# An antibody at the aspartate loop of a VPS9 domain

An aspartate, set in a short loop between helices, marked this site on the VPS9 domain of human ankyrin repeat domain-containing protein 27. An antibody Fv was edited against it. All structures and binding effects described here were computed, and none was measured.

Target: ASEDAAFNKITRSLQDLQQKDIGVKPEFSFNIPRAKRELAQLNKCTSPQQKLVCLRKVVQLITQSPSQRVNLETMCADDLLSVLLYLLVKTEIPNWMANLSYIKNFRFSSLAKDELGYCLTSFEAAIEYIRQGSLSAKP

Starting antibody: VH: QVQLVQSGAEVKKPGASVKVSCKASGYTSNDYVMHWVRQAPGQGLEWMGRIDFDDGKTKYAPRLQDRVTMTRDTSTSTVYMELSSLRSEDTAVYYCARISSISDAYWGQGTTVTVSS VL: DVVMTQSPLSLPVTLGQPASISCKSSQSLLHYNGRSQLNWFQQRPGQSPRRLIYEGSNRDSGVPDRFSGSGSGTDFTLKISRVEAEDVGVYYCMQSGELPYTFGQGTRLEIK

Computed backbone of the complex, before any changes:
Amino acid sequence: ASEDAAFNKITRSLQDLQQKDIGVKPEFSFNIPRAKRELAQLNKCTSPQQKLVCLRKVVQLITQSPSQRVNLETMCADDLLSVLLYLLVKTEIPNWMANLSYIKNFRFSSLAKDELGYCLTSFEAAIEYIRQGSLSAKP
Amino acid sequence: QVQLVQSGAEVKKPGASVKVSCKASGYTSNDYVMHWVRQAPGQGLEWMGRIDFDDGKTKYAPRLQDRVTMTRDTSTSTVYMELSSLRSEDTAVYYCARISSISDAYWGQGTTVTVSS
Amino acid sequence: DVVMTQSPLSLPVTLGQPASISCKSSQSLLHYNGRSQLNWFQQRPGQSPRRLIYEGSNRDSGVPDRFSGSGSGTDFTLKISRVEAEDVGVYYCMQSGELPYTFGQGTRLEIK
């Protein structure tokens, strides 16, 4: 509860952030509106597994291109991070810490697929990046 | 260069509505937030609200939230602010602006709205 | 609402001399990255406002280096190291940390 209030205060102060401010490359912006709408459904998911599937779909939308020939070598971990940072700031989810705790406290033996684990870890890394003040203004 | 061009001056009677437009040019994406700020004659600045151009979400100043509506048209890169039930104290210059971005900040030229009986 | 209080409200200054404008907020504007959500705007006679400073101390593009912002938390200062004729106008601070965003009353700077 208090961790969520602190995180929300940070993200509310960043609502005017543009994609270029955090390094989102234009070639990765195509599906951001769809990814944002999918992420906004997170609190309608009623189980940890449904929440993980939601997060996976967000990542899948980010990595898709209308050309269907996006070279995976053009999207590195920093590119994914930049898009996730943007989505976390711009999608108003009041209870990120509660959602993460709920997902992580679930029995992992039935959910521990490499893909789902990587999606969760990617969101956790982005959330921690924001909490630590690493998403900065101009130098 | 980014420019914000607003519609022309308006004269209205009390009780009417006014709709001011703000057209953005020079932007490379639709991920900006537009603010509206007004300034009564000889007075300071008052924040009225904001609209996220990307998804159309709005936040309004509580003093105005029952009378103000902000919308946008993505095909023309234009945002609109409508203020209803006008009163004489709504006489002001109305600005569209980007005012809290950590990147660039820009203001429209202002639109004078005069409410007189 | 966060109340922003500027002083002085009227500031006559001799050309070439320094000027200093104070802005105080009713609550801390400090945020997680160590920066304050405090902005300074200049409004020249007959013109739209122009942002000078964001996040307490960062100058906007094209703003002369004689303008500087300092302070944190609740107490902020805009300084002009050597006032020039083109600096005449009204200066406003504005907090952008909480909705509704709120402005100070303005400080009218004049050359005496």

Antibody residues carry H: or L: for the heavy or light chain and are numbered sequentially along each; target residues have no prefix. Initially, H:V33, H:H35, H:R50 and H:S100 surrounded the aspartate, D16. Each trial began from the working design, the best found so far.

## The heavy chain around D16

Trial 1 made H:V33→L, enlarging a CDR-H1 valine that rested against D16. Once it was introduced, the predicted interaction persisted about as before, and valine stayed. Leucine still met D16, but the pose shifted. H:D31 gained a hydrogen bond to Y86, while H:H35 lost its bond to D16 and H:D52 its salt bridge to K90, perhaps an even trade.

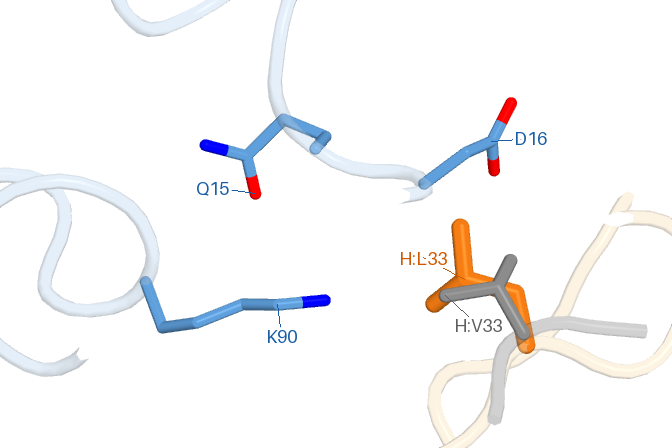
H:V33→L near Q15, D16 and K90, with the old side chain gray, the new one orange and target residues blue. Only one of the repeated predictions is pictured each time, with dashes for its possible hydrogen bonds; a bond that most other predictions lack is treated as absent in the text.

In CDR-H3, H:I102 lay against L17 and A137. Trial 2 considered H:I102→L, which improved predicted binding and entered the working design. Leucine kept the same partners, and H:S100 lost its hydrogen bond to D16, so the contacts did not explain the gain.

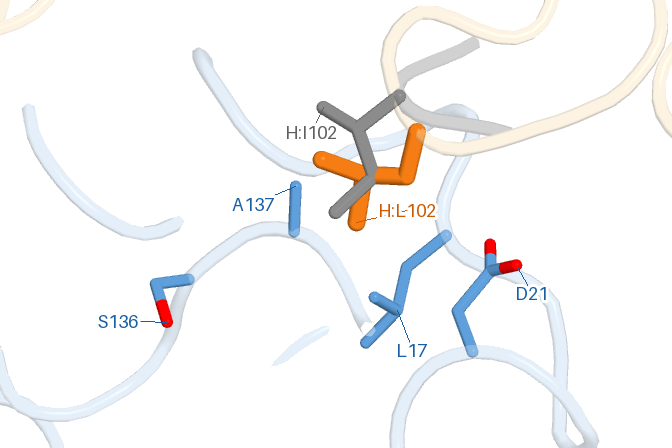
H:I102→L among target residues L17, D21, S136 and A137.

## Aspartates facing Q18, Q19 and K20

Trial 3 made H:D104→M, replacing a CDR-H3 aspartate salt-bridged to K20. Per the model, binding moved downward, and the edit was dropped. The antibody could no longer be placed reliably, possibly because neutral methionine offered nothing in place of the charge pair.

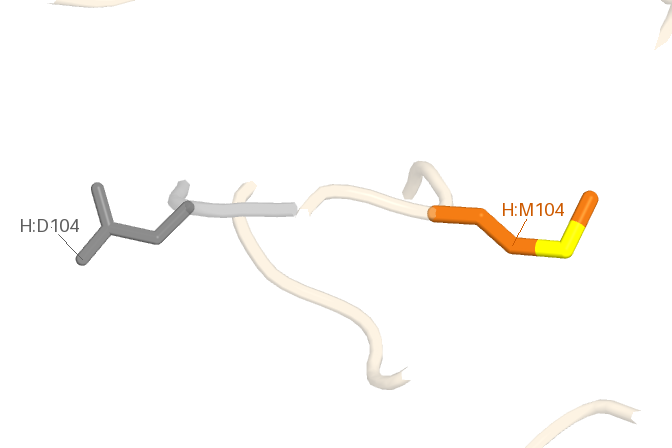
H:D104→M, with the old binder laid onto the new pose.

In CDR-H1, H:D31 touched Q18 and Q19 and hydrogen-bonded to the Q19 backbone. Once trial 4 introduced H:D31→T, the predicted interaction weakened sharply, and aspartate stayed. No dependable pose emerged. Threonine, uncharged and branched near its backbone, was probably a poor substitute for the carboxylate.

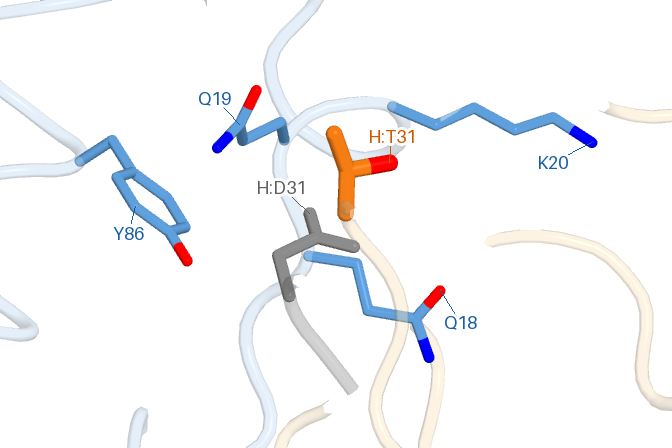
H:D31→T beside target residues Q18, Q19, K20 and Y86.

Trial 5 considered H:D31→Y at the same contact with Q18 and Q19. It greatly worsened predicted binding and was discarded. The pose was again uncertain, suggesting that a bulky aromatic ring could not stand in for the small acid either.

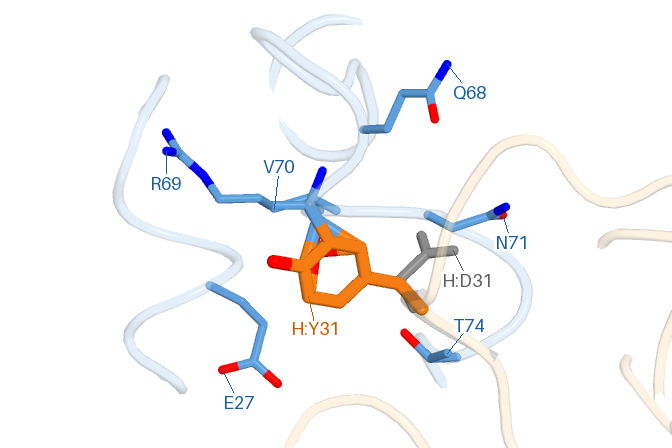
H:D31→Y, with the old binder laid onto the new pose near target residues E27, Q68, R69 and N71.

## The flanks at E92 and I10

Trial 6 made H:K59→M in CDR-H2, where lysine now only grazed E92. Modelled binding moved neither up nor down appreciably, so lysine remained. Methionine found no lasting partner, and the marginal charge contact had probably contributed little.

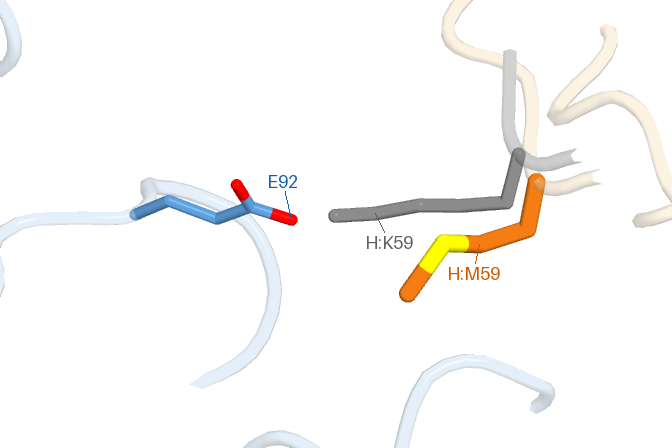
H:K59→M beside target residue E92.

In CDR-L1, L:Y32 leaned on I10 and G133. Once trial 7 introduced L:Y32→F, the predicted interaction was essentially unaltered, and the edit was not kept. Phenylalanine retained those partners and added R131 and Q132, so the hydroxyl appeared dispensable.

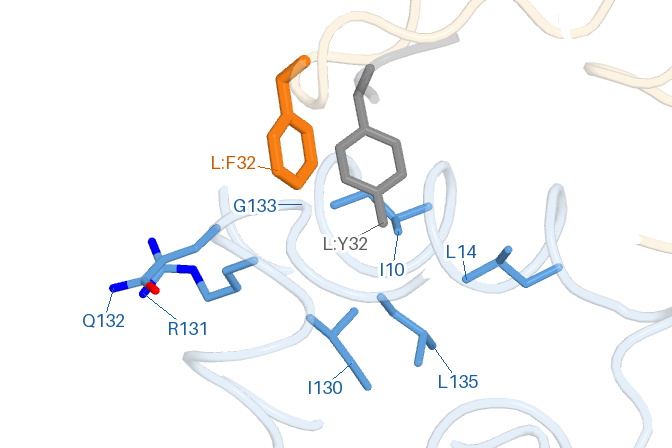
L:Y32→F near target residues I10, R131, Q132 and G133.

Trial 8 considered H:D104→M together with L:H31→L. The aspartate had paired with K20, while the histidine touched and hydrogen-bonded to S13. The pair left predicted binding about level and was set aside. In a shifted pose, methionine had no steady partner, leucine met K9 and I10, and H:Y27 reached Q18 and K20. Since methionine alone had fared worse, leucine may have compensated.

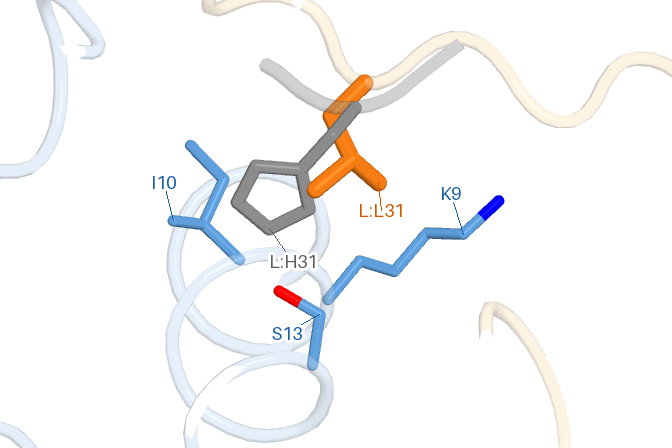
L:H31→L near target residues K9, I10 and S13, with the old binder laid onto the new pose.

## Along the loop from D16 to Q19

Trial 9 made H:D31→Q, giving the partner of Q18 and Q19 a longer, neutral side chain. Per the model, binding declined, and the edit was rejected. Glutamine preserved those contacts and added a hydrogen bond to Y86, so the contacts did not explain the decline. Threonine, tyrosine and glutamine all lacked aspartate's charge, which may have mattered alongside its compact shape.

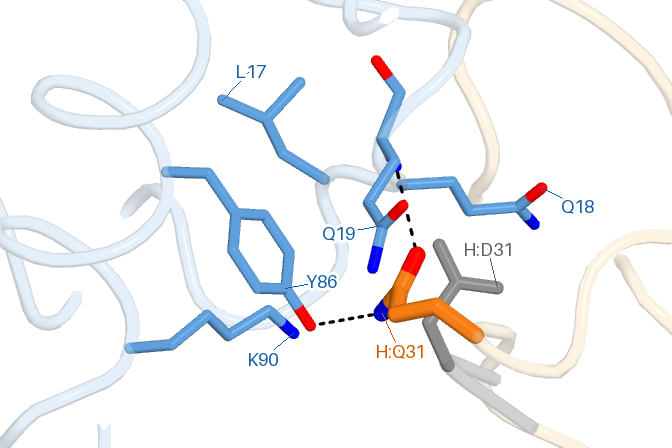
H:D31→Q with target residues Q18, Q19, Y86 and K90.

In CDR-H3, H:I99 only brushed D16. Once trial 10 introduced H:I99→L, the predicted interaction weakened, so isoleucine stayed. No reliable pose remained to interpret, though isoleucine's branching may have supported the antibody loop's shape.

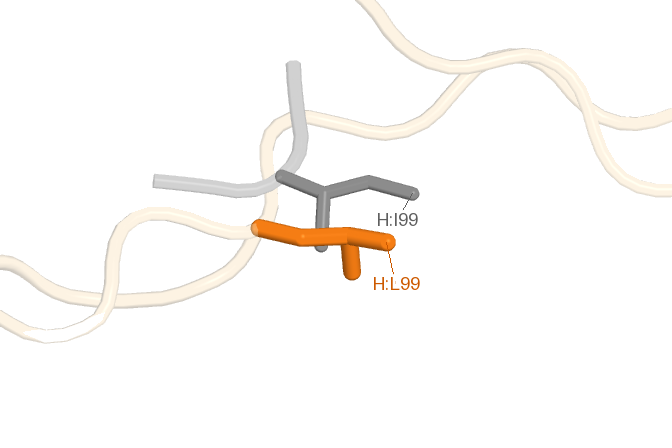
The H:I99→L edit in close-up.

## CDR-L1 between I10 and S136

Trial 11 considered L:N33→V with L:R35→V. The asparagine had skimmed G133 and L135, and the arginine then had no steady partner. Predicted binding changed little, and neither edit was retained. L:V33 settled against G133, L:V35 grazed S136, and L:H31 traded its hydrogen bond to S13 for one to the K9 backbone. Nonpolar side chains apparently offered no net advantage along this loop.

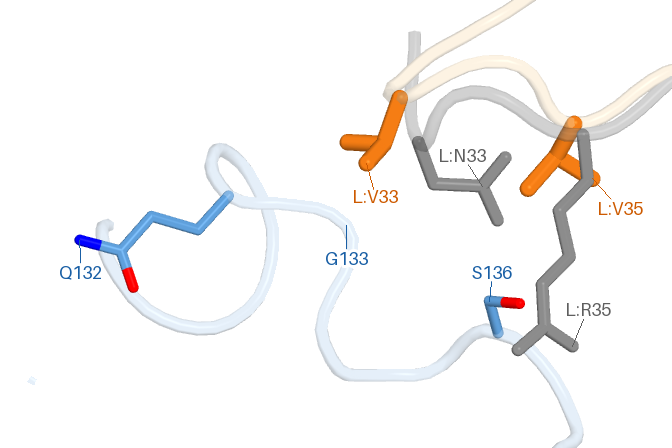
L:N33→V and L:R35→V near target residues Q132, G133 and S136, with the old binder laid onto the new pose.

Trial 12 combined L:H31→L with L:Y32→S, replacing the histidine bonded to S13 and the tyrosine against I10 and G133. Modelled binding moved sharply upward, and both edits joined the working design. Leucine lay against K9 and I10, while serine lightly touched A6 and I10. L:N33 also reached I10, and H:D31 and H:Y32 gained contacts with Q18.

Leucine suits the hydrocarbon of an isoleucine and a lysine stem, and removing the neighboring ring may have let it settle there. Neither edit was tried alone, so the credit belonged to the pair.

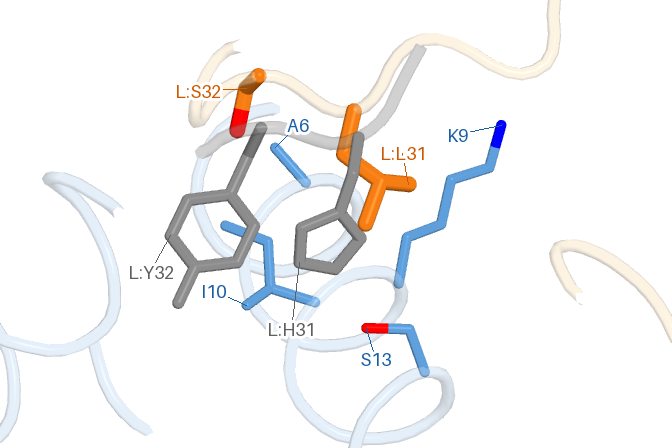
L:H31→L and L:Y32→S near target residues A6, K9, I10 and S13, with the old binder laid onto the new pose.

## CDR-H3 and its surroundings

Trial 13 paired H:S29→N with H:L102→G. The CDR-H1 serine had grazed Q18, while the leucine now contacted L14, L17, D21 and S136. Once both edits were introduced, the predicted interaction held roughly steady, and neither was kept. Asparagine remained marginal at Q18. Glycine's backbone hydrogen-bonded to D21 and the A137 backbone, perhaps offsetting the lost side-chain packing.

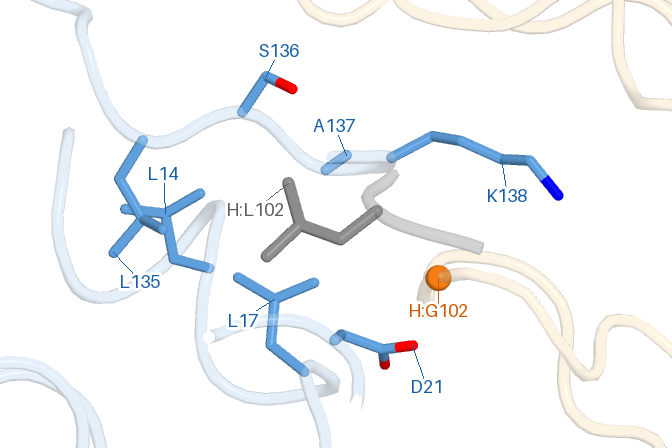
H:L102→G among target residues L14, L17, D21, S136 and A137.

Trial 14 considered L:D60→A, at a CDR-L2 position without a lasting target contact. It left predicted binding much as it was and was not adopted. Alanine also found no partner, suggesting that the position lay outside the interface.

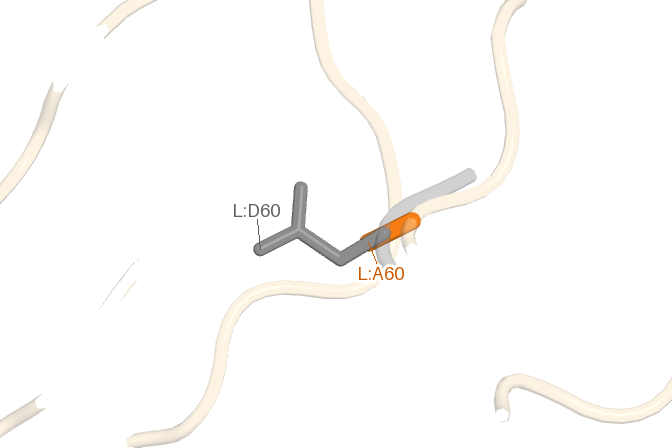
The L:D60→A edit in close-up.

Trial 15 made H:S100→K, lengthening a CDR-H3 residue that only just reached D16 and D21. Per the model, binding moved upward, and the edit was kept. Lysine lay along D16 and hydrogen-bonded to the S13 backbone, while L:E55 gained a hydrogen bond to S136. Its reach probably helped, and its positive charge may have suited the acidic surroundings, although it showed no salt bridge.

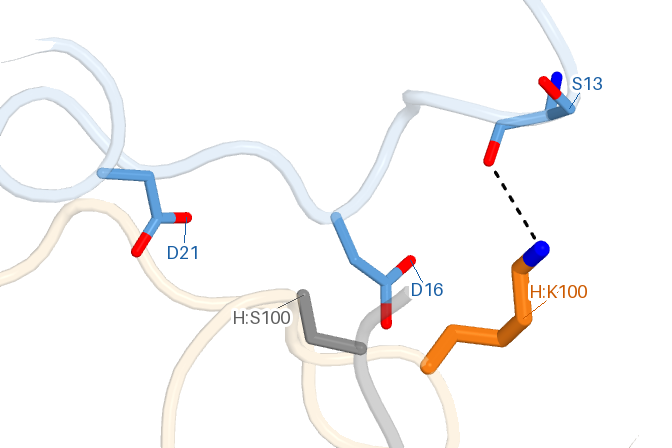
H:S100→K with target residues S13, D16 and D21.

## The assembled interface

The best design carried H:S100→K, H:I102→L, L:H31→L and L:Y32→S. It was predicted to bind far better than the starting antibody, with a confidently modelled interface.

Final antibody: VH: QVQLVQSGAEVKKPGASVKVSCKASGYTSNDYVMHWVRQAPGQGLEWMGRIDFDDGKTKYAPRLQDRVTMTRDTSTSTVYMELSSLRSEDTAVYYCARIKSLSDAYWGQGTTVTVSS VL: DVVMTQSPLSLPVTLGQPASISCKSSQSLLLSNGRSQLNWFQQRPGQSPRRLIYEGSNRDSGVPDRFSGSGSGTDFTLKISRVEAEDVGVYYCMQSGELPYTFGQGTRLEIK

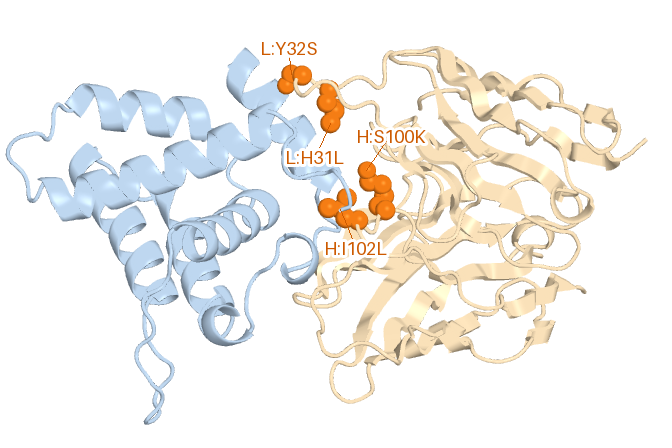
The final complex, with the target pale blue, the binder pale orange and side chains that differ from the start as orange spheres.

The predictions favored enclosing D16 with a nonpolar side chain at H:33, a hydrogen-bonding histidine at H:35 and a long, positive lysine at H:100. Leucine was preferred to isoleucine at H:102, although a glycine variant fared similarly to leucine. Against K9 and I10, the model favored leucine at L:31 together with a small serine at L:32. The untested aspartates H:D52 and H:D55 paired with K90 and K36, while L:R35 and L:E55 supplied hydrogen bonds to S136.

The predictions argued most strongly for keeping aspartate at H:31, facing Q18 and Q19, where every replacement tried fared worse. They also disfavored leucine at H:99 and a lone methionine edit at H:104. Added contacts alone were an unreliable guide to predicted binding.